# Side-chain replacements in a minibinder against a WSC domain

The starting design was a helical minibinder of 75 residues that laid its second and third helices against the WSC domain of human sialate:O-sulfotransferase 1. All structures and outcomes described here were computed, and none was tested experimentally.

Target: TATYRGCFRLPENITHAFPSSLIQANVTVGTCSGFCSQKEFPLAILRGWECYCAYPTPRFNLRDAMDSSVCGQDPEAQRLAEYCEVYQTPVQDTRC

Starting design: SKDVAEIERLVKQRQFKRAIREIRNLIQKILMAGPSEDDQKKLREIVRLLRLMARGSKKEQLKYGEQIVKLFKQI

Structure prediction before any mutation:
């Protein structure tokens, strides 16, 4: 089960650096979290048609949360947005 | 295809708002058809360019629109 971590800004200049991603007609929390947990990533990042997998990094960390209502907008707007929804997968971050 | 030709026509005619709408529709259509991994890579680049096109100047919109059309022709 994935745990919602919030709404975050996602600049286009960092998306190529994520270690794994997929694109689907209807990306869901289940499909994105499942994809990322299968690959052993703790974070699943959703934006429009896209799913990205990640560990927290200095360029993308959970300190820059936006208000949750920002991500509650129309799905068409989300496809072109510079924000994303982040979920924590069942995979534990084993770093101490 | 007819969809790509229409997008190319709109971009060349500098009807960028219409072109962006038709690009979004074509992305959805291709994704619903179950694209190959190679085609998915091309679609991810198309989405990246589309975001840039949506926020760009008219000069940038022409540039990104033409790049998007090239990628669609490879799918």
């Amino acid at each position: 089960t994935a745990t919602y971590r919030g709404c975050f800004r996602l600049p286009e200049n960092i998306t190529h650096a994520f270690p794994s991603s997929l694109i689907q007609a209807n990306v869901t929390v289940g499909t994105c979290s499942g994809f990322c947990s299968q690959k052993e990533f703790p974070l699943a990042i959703l934006r429009g048609w896209e799913c990205y997998c990640a560990y927290p990094t200095p360029r993308f960390n959970l300190r820059d949360a936006m208000d949750s209502s920002v991500c509650g907008q129309d799905p068409e707007a989300q496809r072109l947005a510079e924000y994303c929804e982040v979920y924590q997968t069942p995979v534990q971050d084993t770093r101490c | 295809s007819k969809d790509v030709a229409e997008i190319e026509r709109l971009v060349k005619q500098r009807q960028f708002k219409r072109a962006i709408r038709e690009i979004r529709n074509l992305i959805q259509k291709i994704l619903m058809a179950g694209p190959s991994e190679d085609d998915q890579k091309k679609l991810r680049e198309i989405v990246r360019l589309l975001r840039l096109m949506a926020r760009g100047s008219k000069k940038e919109q022409l540039k990104y629109g033409e790049q998007i059309v090239k990628l669609f022709k490879q799918i």

The binder's R24, I27, Q28, L31 and V47 surrounded W49, a tryptophan in a target loop. On helix 3, Q40 and R44 rested on the target's strand residue I23, while L50, R51 and R55 met the target loop containing L80.

## Trial 1: Q28S and A54K

On helix 2, Q28 formed hydrogen bonds with target W49, R79 and the backbone of A25. On helix 3, A54 only grazed target L80. Together, the replacements were predicted to be slightly deleterious and were dropped. K54 lay against L80, but S28 lost the hydrogen bonds, probably because serine has a shorter reach.

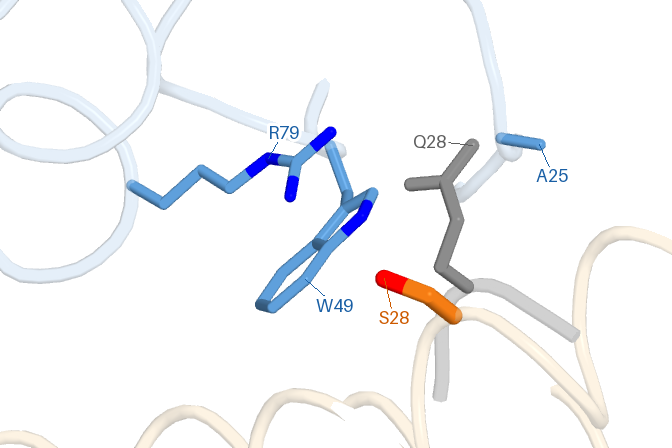
Q28S, with the old side chain in gray, the new one in orange, and target A25, W49 and R79 in blue. In every panel, a dashed line is a polar contact in that particular model; the description keeps to bonds found in a majority of the models.

## Trial 2: L31Y and V47Y

The binder's L31 nestled among target I23, Q24, A25 and W49, and V47 touched W49 from helix 3. With tyrosine at both positions, the design was predicted to bind far more weakly and was discarded. It could not be placed reliably on the target. The large rings may have crowded W49, though either could have been responsible.

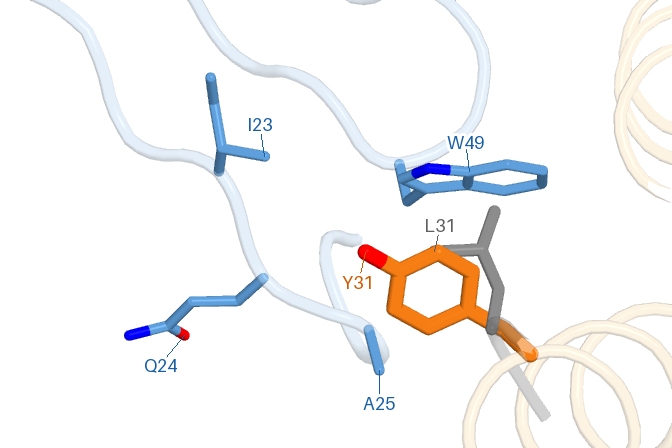
L31Y with target I23, Q24, A25 and W49.

## Trial 3: R24W

R24, on helix 2, leaned on target W49 and formed a salt bridge with target E76. Tryptophan was predicted to be strongly deleterious and was not kept. The modelled binding position was too uncertain for contacts to explain the loss, but a rigid ring may be a poor substitute for a flexible, charged chain here.

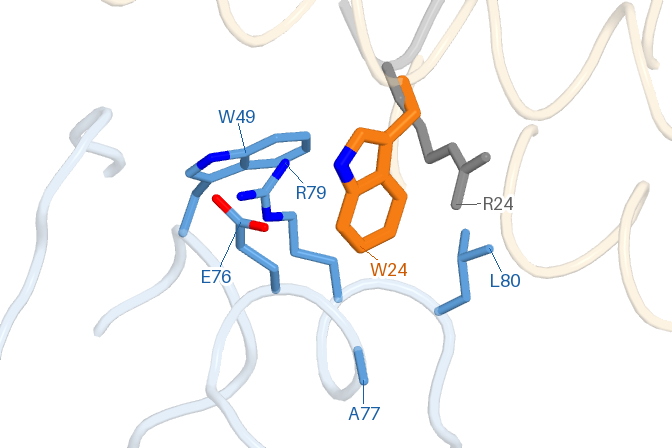
R24W with target W49, E76, A77, R79 and L80.

## Trial 4: I27V and Q28S

The binder's I27 lay against target W49, beside the hydrogen-bonding Q28. Shortening both was predicted to be neutral, and the starting design remained the best design so far. V27 still touched W49, and S28 formed a hydrogen bond with it, suggesting that smaller residues were tolerated because they still engaged the ring.

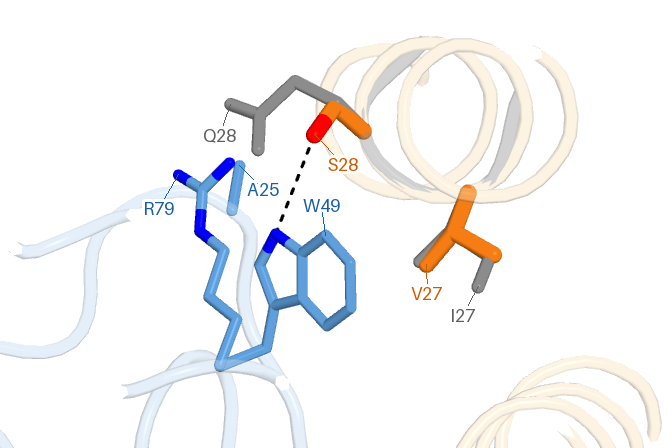
Q28S and I27V with target A25, W49 and R79.

## Trial 5: Q28S and M32A

Both original residues reached target A25 from helix 2, Q28 by a hydrogen bond to its backbone and M32 by packing. The variant was predicted to bind slightly more weakly and was set aside. S28 kept a hydrogen bond only to target W49, and A32 hardly reached A25. A looser hold on that loop may explain the small cost.

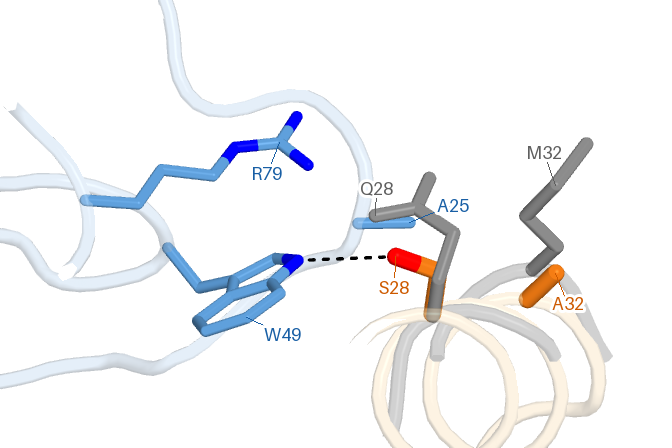
Q28S and M32A with target A25, W49 and R79.

## Trial 6: R24W and R48H

The binder's R24 contacted target W49 and E76, whereas R48, on helix 3, merely brushed target E12. The pair was predicted to be deleterious and was rejected. W24 lay against target W49, R79 and L80, and H48 formed a hydrogen bond with E12. However, the salt bridge to E76 was gone, binder Q28 lost its hydrogen bonds to W49 and R79, and binder V47 lost its packing against W49. The bulky ring apparently gained contacts at its neighbors' expense. The penalty was smaller than for R24W alone, so H48 may have partly compensated.

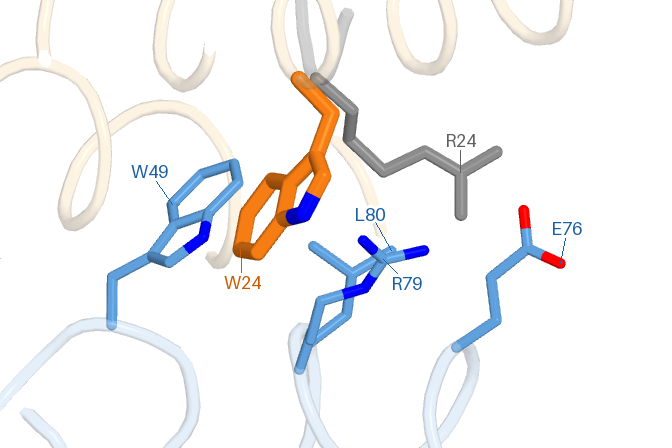
R24W with target W49, E76, R79 and L80.

## Trial 7: R24E and L62K

This trial reversed the charge of binder R24, which touched target W49 and paired with target E76. It also replaced L62 on helix 4, which had no lasting contact with the target. The variant was predicted to bind far more tightly and became the best design so far.

E24 still rested on W49 but now formed a salt bridge with target R79, while K62 stayed out of the interface. Glutamate can lay its methylene groups against a ring while offering its carboxylate to an arginine, a partner that R24 may have repelled. This seems the likelier source of the gain, although the replacements were not tested separately.

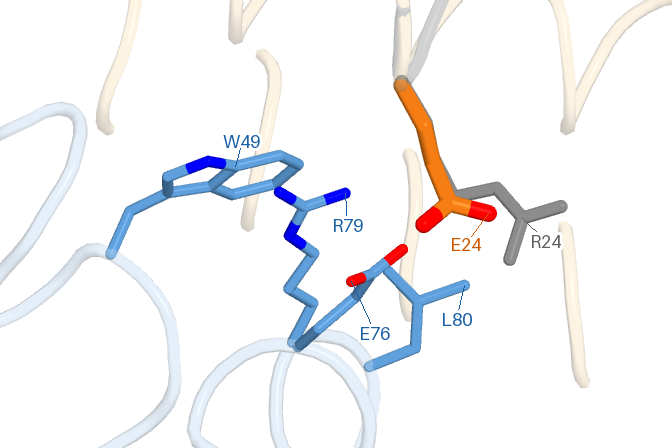
R24E with target W49, E76, R79 and L80.

## Trial 8: M32E and P35A

In the best design so far, M32 only skimmed target A25, and P35, in a binder loop, made no consistent target contact. The replacements were predicted to be slightly beneficial, and both were carried forward. E32 and A35 remained just as peripheral, so the contacts did not explain the gain.

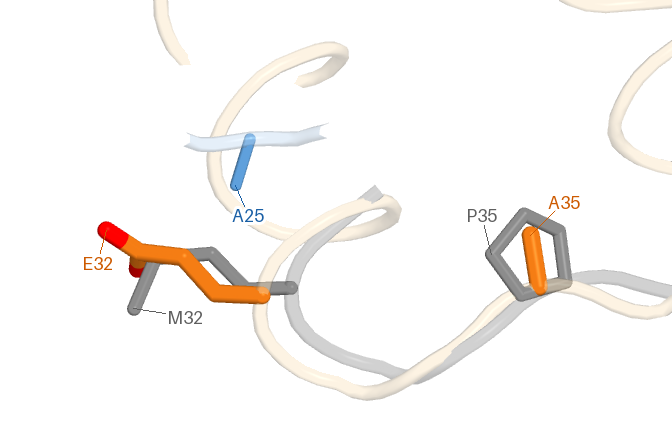
M32E and P35A with target A25.

## Trial 9: E24F

The binder's E24 combined packing against target W49 with a salt bridge to target R79. Phenylalanine was predicted to be strongly deleterious, so glutamate stayed. F24 touched target W49, E76 and R79 but could form no salt bridge, and binder Q28 lost its packing against target A25. As with tryptophan, aromatic contact seemed unable to replace a charge pair.

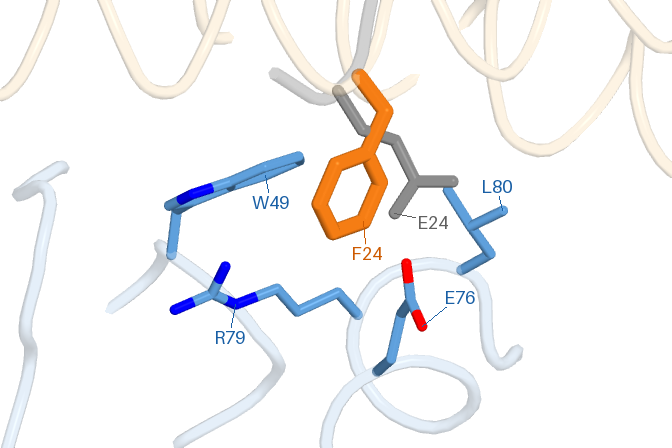
E24F with target W49, E76, R79 and L80.

## Trial 10: R44K

R44, on helix 3, sat against target I23. With lysine there, the design was predicted to bind slightly more tightly and became the best design so far. K44 retained the I23 contact, reached target L22 and formed a hydrogen bond with target S21. A side chain slimmer than arginine may have fitted this strand more easily.

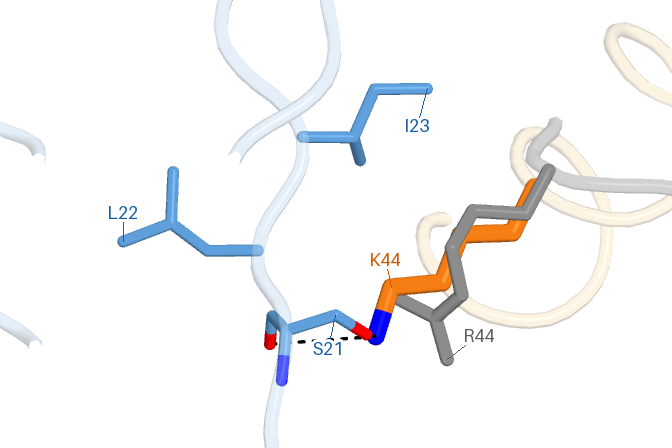
R44K with target S21, L22 and I23.

## Trial 11: Q15K and Q28S

Q15, in a binder loop, had no persistent target contact, while Q28 rested on target A25 and formed hydrogen bonds with target W49 and R79. Replacing them was predicted to be deleterious, and both glutamines were retained. K15 did not engage the target, and S28 kept the hydrogen bonds but lost the A25 packing. That loss may have mattered, though an effect of K15 could not be excluded.

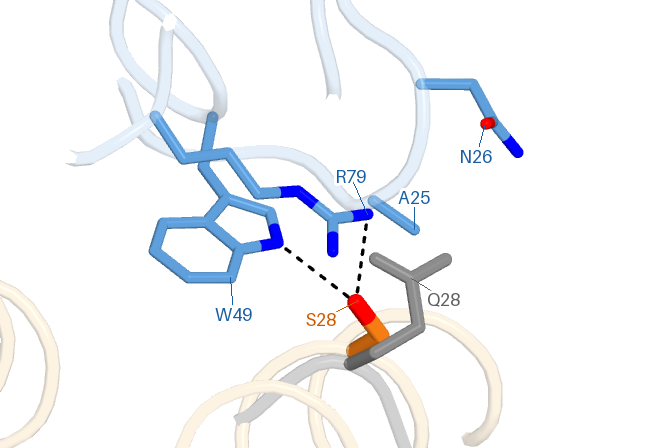
Q28S with target A25, N26, W49 and R79.

## Trial 12: K44L

The binder's K44 ran along target L22 and I23, with a hydrogen bond to target S21. Leucine was predicted to be neutral and was not adopted. L44 packed against I23 alone, while binder E45 and R48 gained hydrogen bonds to target H16. Either the bond to S21 contributed little or the new contacts offset its loss.

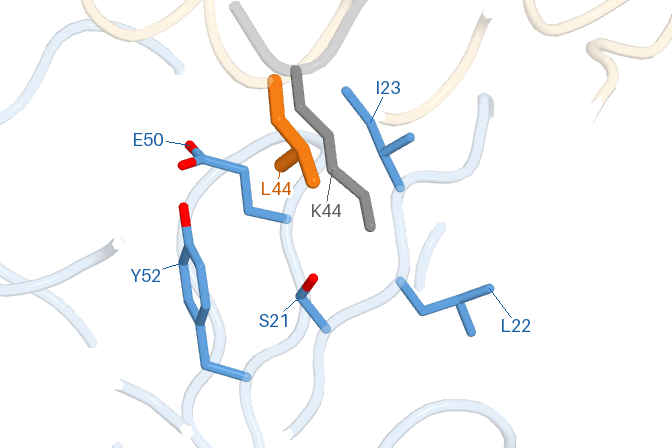
K44L with target S21, L22, I23, E50 and Y52.

## Trial 13: E32L and R51E

The binder's E32 scarcely met target A25. R51, on helix 3, formed salt bridges with target E12 and E50 and hydrogen bonds with the target backbone at R79 and A81. It also lay against target L80 and, despite their like charges, target R47. The variant was predicted to bind far more weakly and was discarded.

L32 settled against A25 and E51 paired with R47, but the rest of the arginine's network disappeared, and binder K44 and R55 also lost contacts. The charge reversal was the probable cause, since it put a carboxylate where target glutamates and backbone carbonyls suit a positive hydrogen-bond donor. Its effect was not separated from that of E32L.

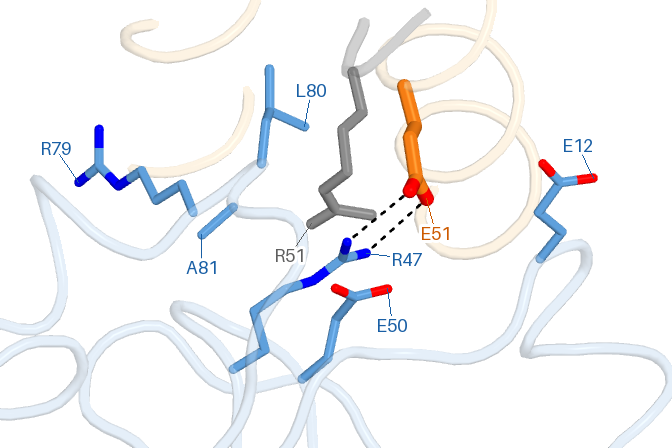
R51E with target E12, R47, E50, R79, L80 and A81.

## Trial 14: Q28F and L50V

The binder's Q28 touched target A25 and formed hydrogen bonds with target W49 and R79, while L50 leaned on target L80. This combination was predicted to be strongly deleterious and was dropped. F28 touched the same residues as glutamine without the hydrogen bonds, and V50 hardly reached L80. Lost polar bonds, added bulk and thinner hydrophobic packing could each have contributed.

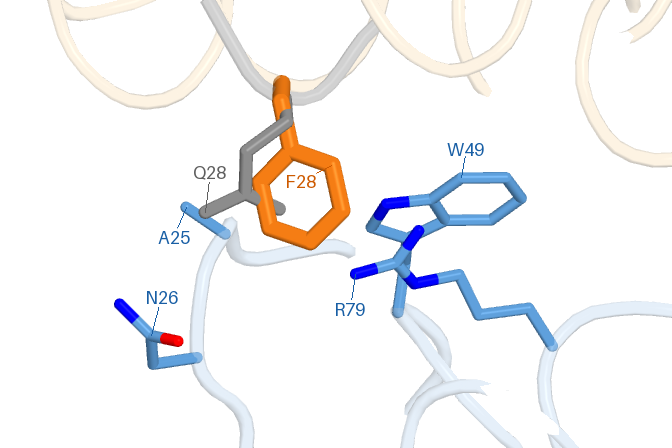
Q28F with target A25, N26, W49 and R79.

## Trial 15: L31Q

L31, on helix 2, covered the patch formed by target I23, Q24, A25 and W49. With glutamine, the design was predicted to bind far more weakly, so leucine stayed. No dependable bound arrangement emerged. Because glutamine is similar in size but polar, the result suggested that this patch needs a hydrophobic partner.

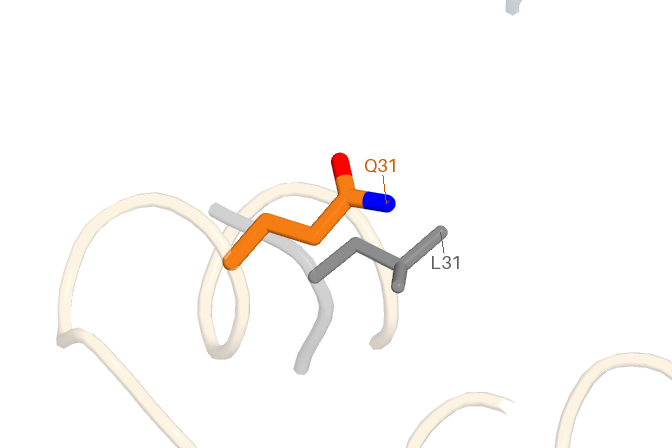
L31Q, with the old binder laid onto the new pose and no target residue near enough to be drawn.

## Trial 16: I27V and K44L

The binder's I27 touched target W49, and K44 contacted target S21, L22 and I23. The pair was predicted to be neutral, leaving the best design so far unchanged. V27 maintained the W49 contact, and L44 lay against target I23 and Y52. Both positions again appeared to accept other aliphatic side chains.

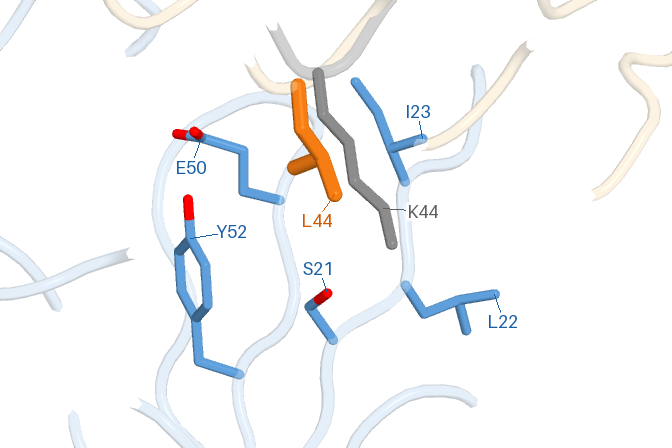
K44L with target S21, L22, I23, E50 and Y52.

## The final design: R24E, M32E, P35A, R44K and L62K

The best design overall carried the replacements from trials 7, 8 and 10. It was predicted to bind far more tightly than the starting design, and its interface was modelled with confidence.

Final design: SKDVAEIERLVKQRQFKRAIREIENLIQKILEAGASEDDQKKLKEIVRLLRLMARGSKKEQKKYGEQIVKLFKQI

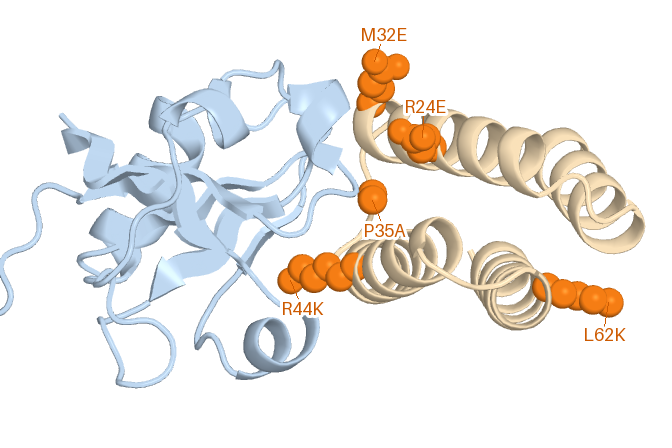
The final complex, with the target in pale blue, the binder in pale orange and side chains that differ from the start as orange spheres.

## What the target wants from a binder

The predictions favored a binder that surrounds target W49 with aliphatic packing and well-matched polar groups. On helix 2, this meant leucine at 31 for the patch between target I23 and W49, glutamate at 24 to pair with target R79, and glutamine at 28 to bond with W49 and R79 while reaching target A25. On helix 3, it meant arginine at 51 for target E12, E50 and the loop backbone, with binder V47 and L50 supplying hydrophobic contact, although these positions were changed only alongside others. There was more freedom at binder position 27, which accepted isoleucine or valine, and at 44, which accepted lysine or leucine.

The predictions disfavored aromatic rings at binder position 24 and polar glutamine at 31. They also weighed heavily against the pairs that put tyrosines at 31 and 47, phenylalanine at 28 or a negative charge at 51, and designs with serine at 28 were neutral at best. Around target W49, matching charge, polarity and size appeared to matter more than adding bulk.